# Designing a minibinder against PilZ

The binder covers a patch of the pilus assembly protein PilZ, from Burkholderiales, where strands meet neighboring loops. This surface mixes aromatic and aliphatic side chains with arginines and exposed backbone.

Target sequence: MSTPPAASTAPRPSVIQLAIKEKAALYAAYIPLFADGGMFIPTTRDYKLGDDVYVLLSLPEDLQRYPVAGKVAWVTPARAAANRTQGVGIRFPADDKSKALKTKIEQILGAHLGSERPTQTI

The starting design is a three-helix minibinder of 64 residues: QSFIEQFEAALEEDIKNGDLEGLRLDFRNLTEVLKGVDNPKDRRRLKRTRRRYRRAIEKLEAAQ

Computed backbone of the complex, before any changes:
Amino acid sequence: MSTPPAASTAPRPSVIQLAIKEKAALYAAYIPLFADGGMFIPTTRDYKLGDDVYVLLSLPEDLQRYPVAGKVAWVTPARAAANRTQGVGIRFPADDKSKALKTKIEQILGAHLGSERPTQTI
Amino acid sequence: QSFIEQFEAALEEDIKNGDLEGLRLDFRNLTEVLKGVDNPKDRRRLKRTRRRYRRAIEKLEAAQ
């Protein structure tokens, strides 16, 4: 099924394609905890903390693909416990393209979940 | 379920099952996560969780 890239010595060992089609899935994957933003990426690849990971990200209702060069800040191994999905959490870098992506994701999520903002005046 | 809530649920399960390797990995994970977190409230919550992991690890290691 999968075609290993070893036939070309091309340097593509850590590219992940991640298509997020629904706002709820984006909410589940996005890591607002990181100051620069981050994403959890399901994968069975064996990454180590601190590794560089390159992601081609697709967002809901958006035809663009967003390249992201993140660093692994979290590893979830293949285990059955706690219904955890195997994968990695990455931190976005502090560059302009990633800041724009962070802002775009948060705008999508704010419209989805931040719409719980009751109008309050004290 | 938010990312940090999944962490907290995993801690309780790993402690219940005595999964020392899982606890050690999650402790290292939390240490790396803290490098990217600036918000003081979030840092306090993560540090509290990491201390719980450390205590659980020490308890299991002492029982070996």

All structures and binding effects here come from computation, not experiment. Each mutant changes one binder residue in the best design so far and is compared with that design.

## 1. What does Arg28Lys do?

It is predicted to be harmless, with no gain either. Arg28, in the binder's second helix, only grazes the target's Leu49. Lysine keeps both the positive charge and that marginal contact, and the starting design stays in place.

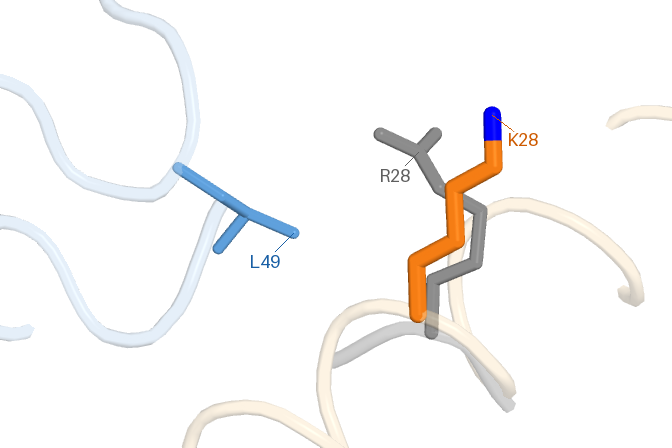
Arg28Lys beside target Leu49, with the old side chain in gray, the new one in orange and target residues in blue. Each close-up shows one of several predicted models, with close polar atoms joined by dashes; some don't hold up in repeat predictions, and the text doesn't count them.

## 2. How does Gly36Leu fare?

Predicted binding is about the same, so glycine stays. This position ends the second helix and makes a backbone-to-backbone hydrogen bond with target Ala35. Leucine preserves the bond and adds packing against target Phe34 and Arg91, while binder Glu32 loses contact with target Ala73. There appears to be room for a side chain, but no reward for it.

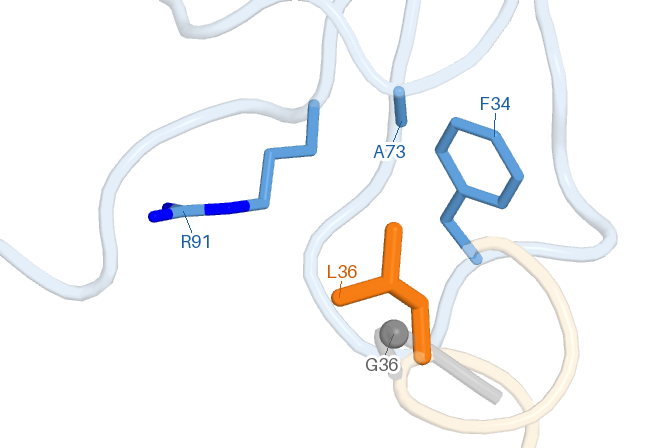
Gly36Leu with target Phe34, Ala73 and Arg91.

## 3. What happens with Ala10Asp?

The mutant comes out ahead in the prediction and becomes the best design so far. Ala10, in the first helix, rests against target Arg84. The aspartate makes no lasting contact, and the salt bridge from binder Asp26 to Arg84 disappears too. A negative charge near an arginine could be favorable, but the contacts do not explain the gain.

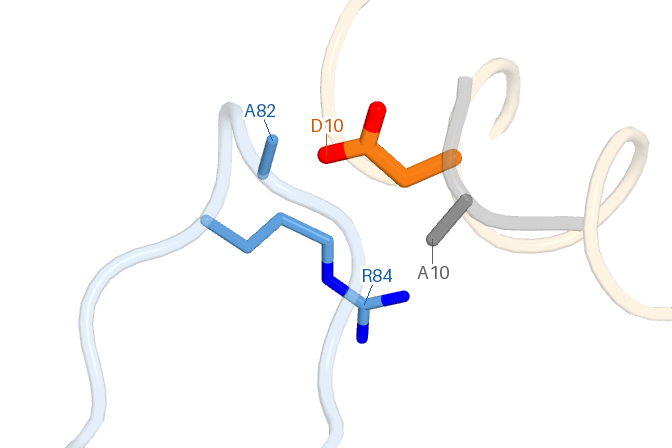
Ala10Asp with target Ala82 and Arg84.

## 4. Does Asp26Ser change anything?

It is expected neither to help nor to hurt, and is not kept. With Asp10 present, Asp26 in the second helix only brushes target Arg84, and serine has no persistent target contact. Removing the charge probably costs little because it is hardly engaged in this design.

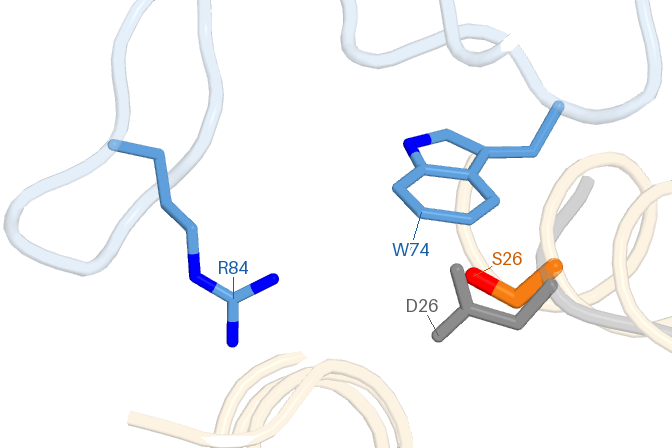
Asp26Ser with target Trp74 and Arg84.

## 5. What is the effect of Asn29Met?

This mutation is predicted to weaken binding and is dropped. Asn29, in the second helix, lies against target Trp74 and hydrogen-bonds to the backbone of target Val75. Methionine packs against Leu49, Trp74 and Val75 but loses that bond, and binder Leu25 comes away from target Pro77. Extra nonpolar contact seems a poor substitute for an amide that pairs with the strand's backbone.

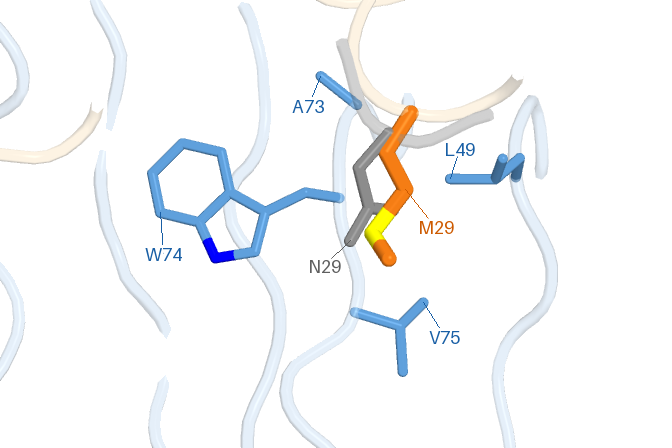
Asn29Met with target Leu49, Ala73, Trp74 and Val75.

## 6. How does Glu32Lys compare?

The charge reversal is predicted to be harmless but no better, so glutamate remains. Glu32, in the second helix, packs against target Leu49 and Ala73, and meets target Arg91 through a salt bridge and a backbone hydrogen bond. Lysine retains only the packing. The links to Arg91 therefore look dispensable, provided a long side chain still lies across this spot.

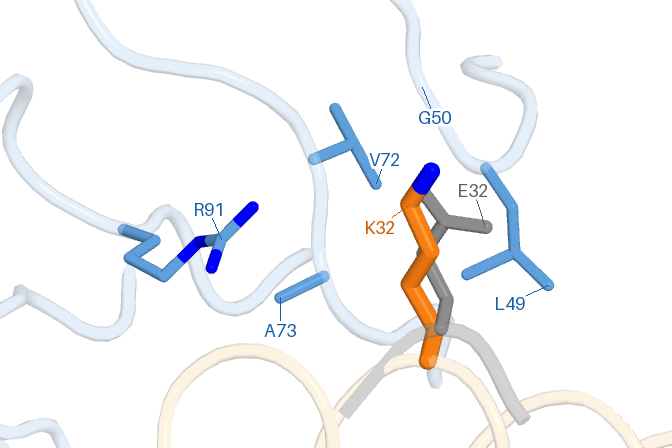
Glu32Lys with target Leu49, Ala73 and Arg91.

## 7. What about Asn29Leu?

The mutant falls far behind in the prediction and is discarded. Leucine is close to asparagine in size, but its side chain cannot hydrogen-bond to the backbone of target Val75. That loss may contribute, though no reliable bound arrangement emerges, so contacts cannot show why the drop is so large.

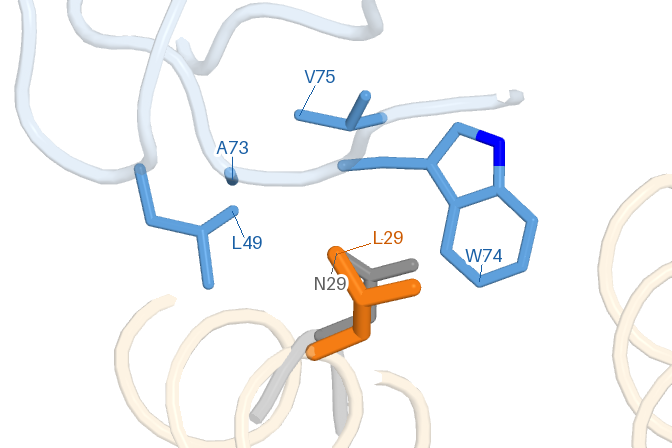
Asn29Leu with target Leu49, Ala73, Trp74 and Val75.

## 8. What does Asn29Ile do?

Isoleucine is expected to hurt binding, and Asn29 stays. It keeps contact with target Trp74 and reaches Leu49, but the hydrogen bond to Val75 is gone. As with methionine, binder Leu25 loses target Pro77, suggesting that the asparagine also helps seat the neighboring turn of helix.

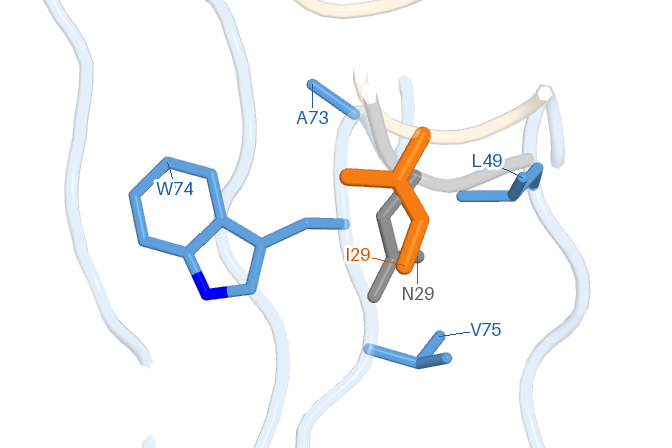
Asn29Ile with target Leu49, Ala73, Trp74 and Val75.

## 9. How does Arg28Trp fare?

It comes out level in the prediction and is not carried forward. Despite its bulk, tryptophan only skims target Leu49, as arginine does. Elsewhere, binder Leu11, Asp26 and Leu30 gain contact with target Trp74, a reminder that a more extensive interface need not mean stronger predicted binding.

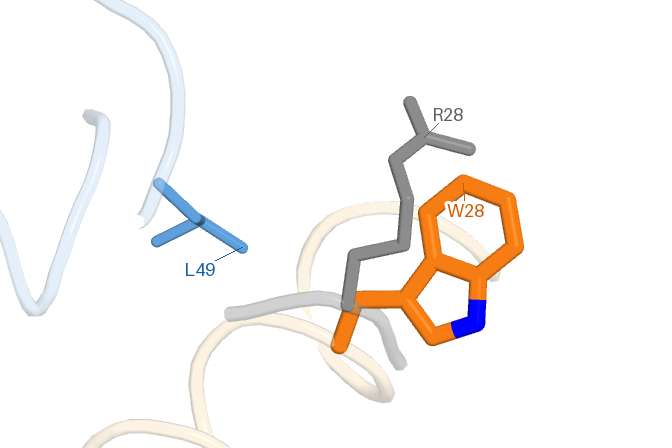
Arg28Trp beside target Leu49.

## 10. Does Asn39Asp make a difference?

Predicted binding is essentially unchanged, and asparagine is retained. Position 39 lies in the loop between the binder's second and third helices. Neither residue holds a contact with the target, so the added negative charge has no evident partner.

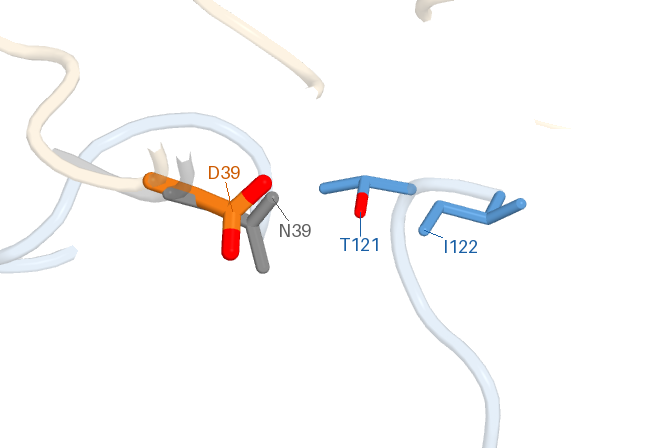
Asn39Asp with target Thr121 and Ile122.

## 11. What happens with Glu32Asp?

The mutation is predicted to be harmful and is set aside. Aspartate keeps the packing on target Leu49 and Ala73 and both links to Arg91, so the contacts offer no explanation. Since lysine is tolerated, length may matter more than charge here. Aspartate is also less favorable in a helix than either longer residue.

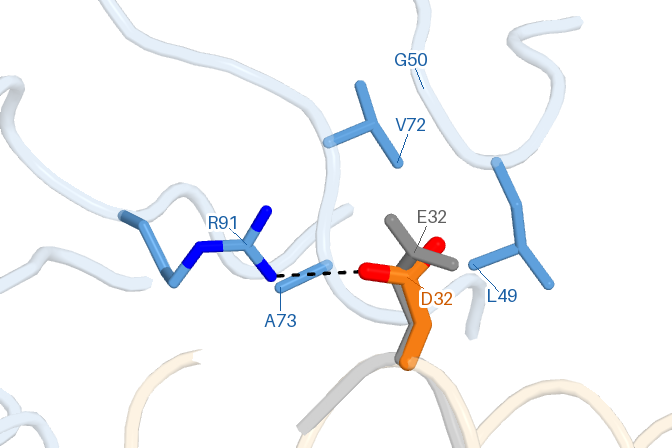
Glu32Asp with target Leu49, Ala73 and Arg91.

## 12. What is the effect of Asp14Phe?

It is predicted to strengthen binding, making this mutant, with Asp10 and Phe14, the best design so far. Asp14, in the first helix, forms a salt bridge with target Arg79 in the starting design but has no stable target contact once Asp10 is present. Phenylalanine has none either, yet the salt bridge between binder Asp26 and target Arg84 returns. The benefit may be indirect, perhaps from easing the crowding of negative charges or from changing how the helices sit together.

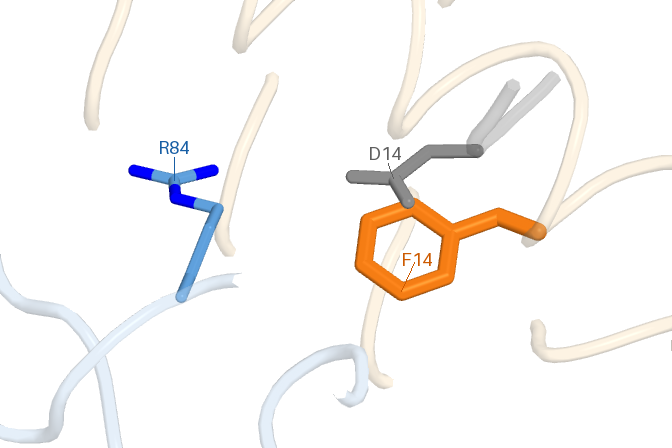
Asp14Phe with target Arg84.

## 13. How does Asp38Glu compare?

The prediction shows no real change, so Asp38 stays. This residue, in the loop after the second helix, leans on target Ala35. Glutamate does the same with the same charge, and its extra length finds no new partner.

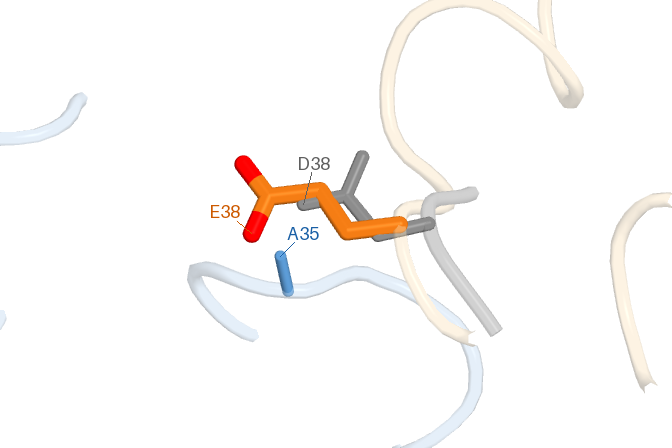
Asp38Glu beside target Ala35.

## 14. What about Phe3Val?

Valine is predicted to be harmless, though it offers no advantage and is not adopted. Phe3, early in the first helix, packs against target Ile31, Phe40 and Trp74. The smaller valine touches Leu33 and Trp74 instead, and binder Phe7 loses its contact with Trp74. This hydrophobic patch seems to accept more than one nonpolar arrangement.

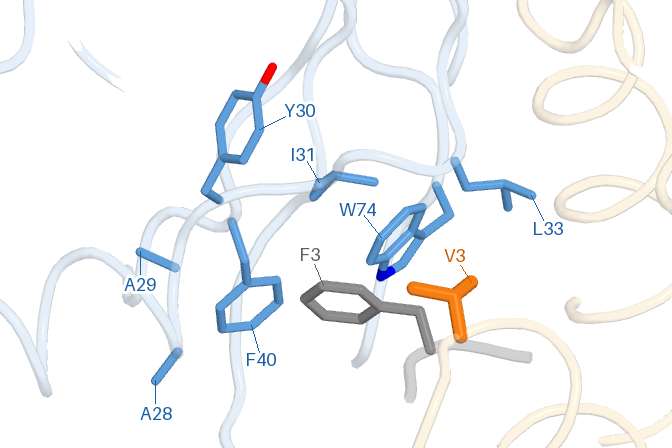
Phe3Val with target Ile31, Leu33, Phe40 and Trp74.

## 15. What does Asp10Ala do?

This reversal comes out about even in the prediction, and Asp10 is kept. With Phe14 present, Asp10 packs against target Arg84 and forms a salt bridge with it. Alanine keeps only the packing, while binder Glu13 and Phe14 reach target Ala81, and Glu13 hydrogen-bonds to the backbone of target Ala82. These contacts may compensate, so the value of Asp10 appears to depend on its neighbors.

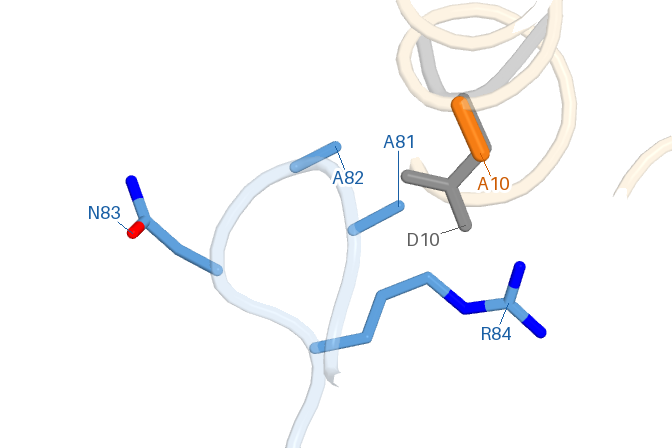
Asp10Ala with target Ala81, Ala82 and Arg84.

## 16. How does Phe7Tyr fare?

The mutant comes out behind in the prediction, so phenylalanine remains. Phe7, in the first helix, packs against target Trp74, whereas tyrosine hardly meets it. Binder Phe3 also loses contact with target Phe40. The added hydroxyl may be hard to accommodate among these nonpolar side chains, shifting the ring and its neighbor.

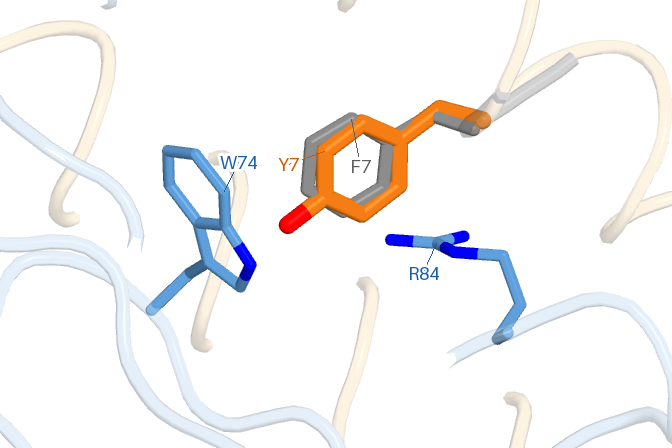
Phe7Tyr with target Trp74 and Arg84.

## 17. What happens with Asn29Val?

Valine is predicted to weaken binding and is not kept. It packs against target Leu49 and Trp74 without the hydrogen bond to Val75, and binder Val33 loses contact with Trp74. Nonpolar residues of quite different sizes all fall behind here, which points to the missing amide as a shared cause.

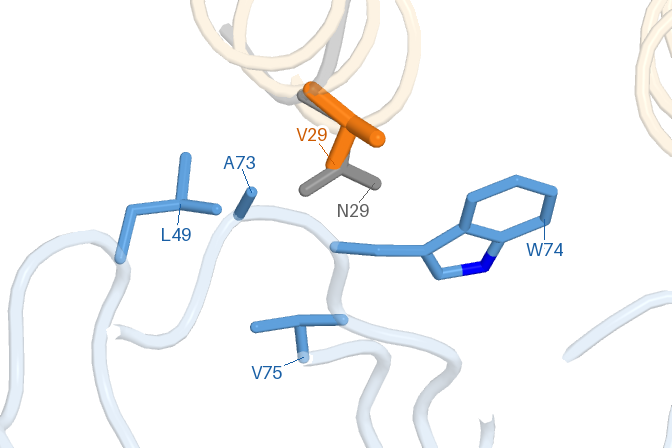
Asn29Val with target Leu49, Ala73, Trp74 and Val75.

## 18. Does Arg28His change anything?

Histidine is expected to leave binding much as it is, and arginine stays. Like lysine and tryptophan, it makes only glancing contact with target Leu49. The position seems too peripheral for size or charge to matter much.

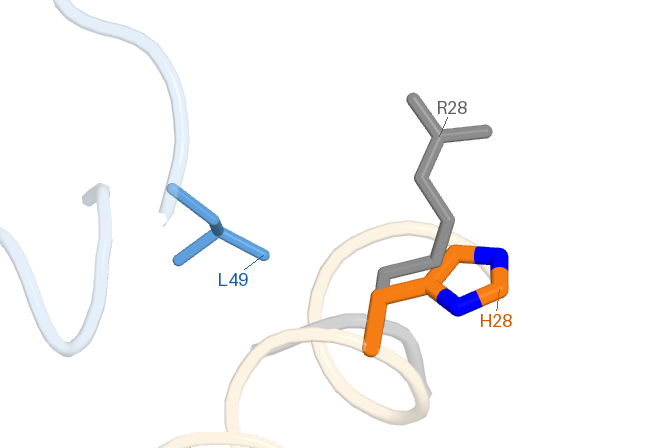
Arg28His beside target Leu49.

## What does this target want from a binder?

The best design overall carries Ala10Asp and Asp14Phe. It is predicted to bind better than the starting design, with a confidently modelled interface.

Final sequence: QSFIEQFEADLEEFIKNGDLEGLRLDFRNLTEVLKGVDNPKDRRRLKRTRRRYRRAIEKLEAAQ

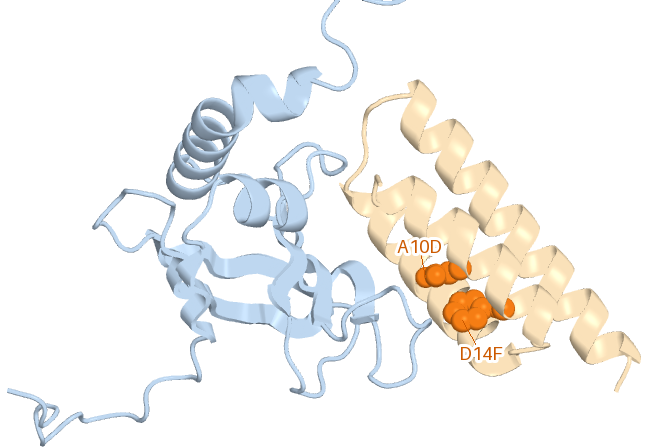
The final complex, with the target in pale blue, the binder in pale orange and the side chains that differ from the start as orange spheres.

The predictions favor a binder built around the target's Trp74 and Val75. Asparagine at binder position 29 is the clearest preference, packing on the tryptophan while hydrogen-bonding to the valine's backbone. Nonpolar side chains at binder positions 3, 7, 33, 37 and 46 cover the target's Trp74, Leu33, Phe34 and their neighbors. Position 7 favors phenylalanine over tyrosine, while position 3 also accepts valine.

Around this core, the predictions favor a long side chain of either charge at position 32, across target Leu49 and Ala73, and phenylalanine over aspartate at 14. Binder Asp10 and Asp26 pair with target Arg84, although each can be replaced without predicted loss in the design where that is tried. Positions 28, 36, 38 and 39 tolerate the substitutions made. The changes to avoid are nonpolar residues at 29, especially leucine, aspartate at 32 and tyrosine at 7.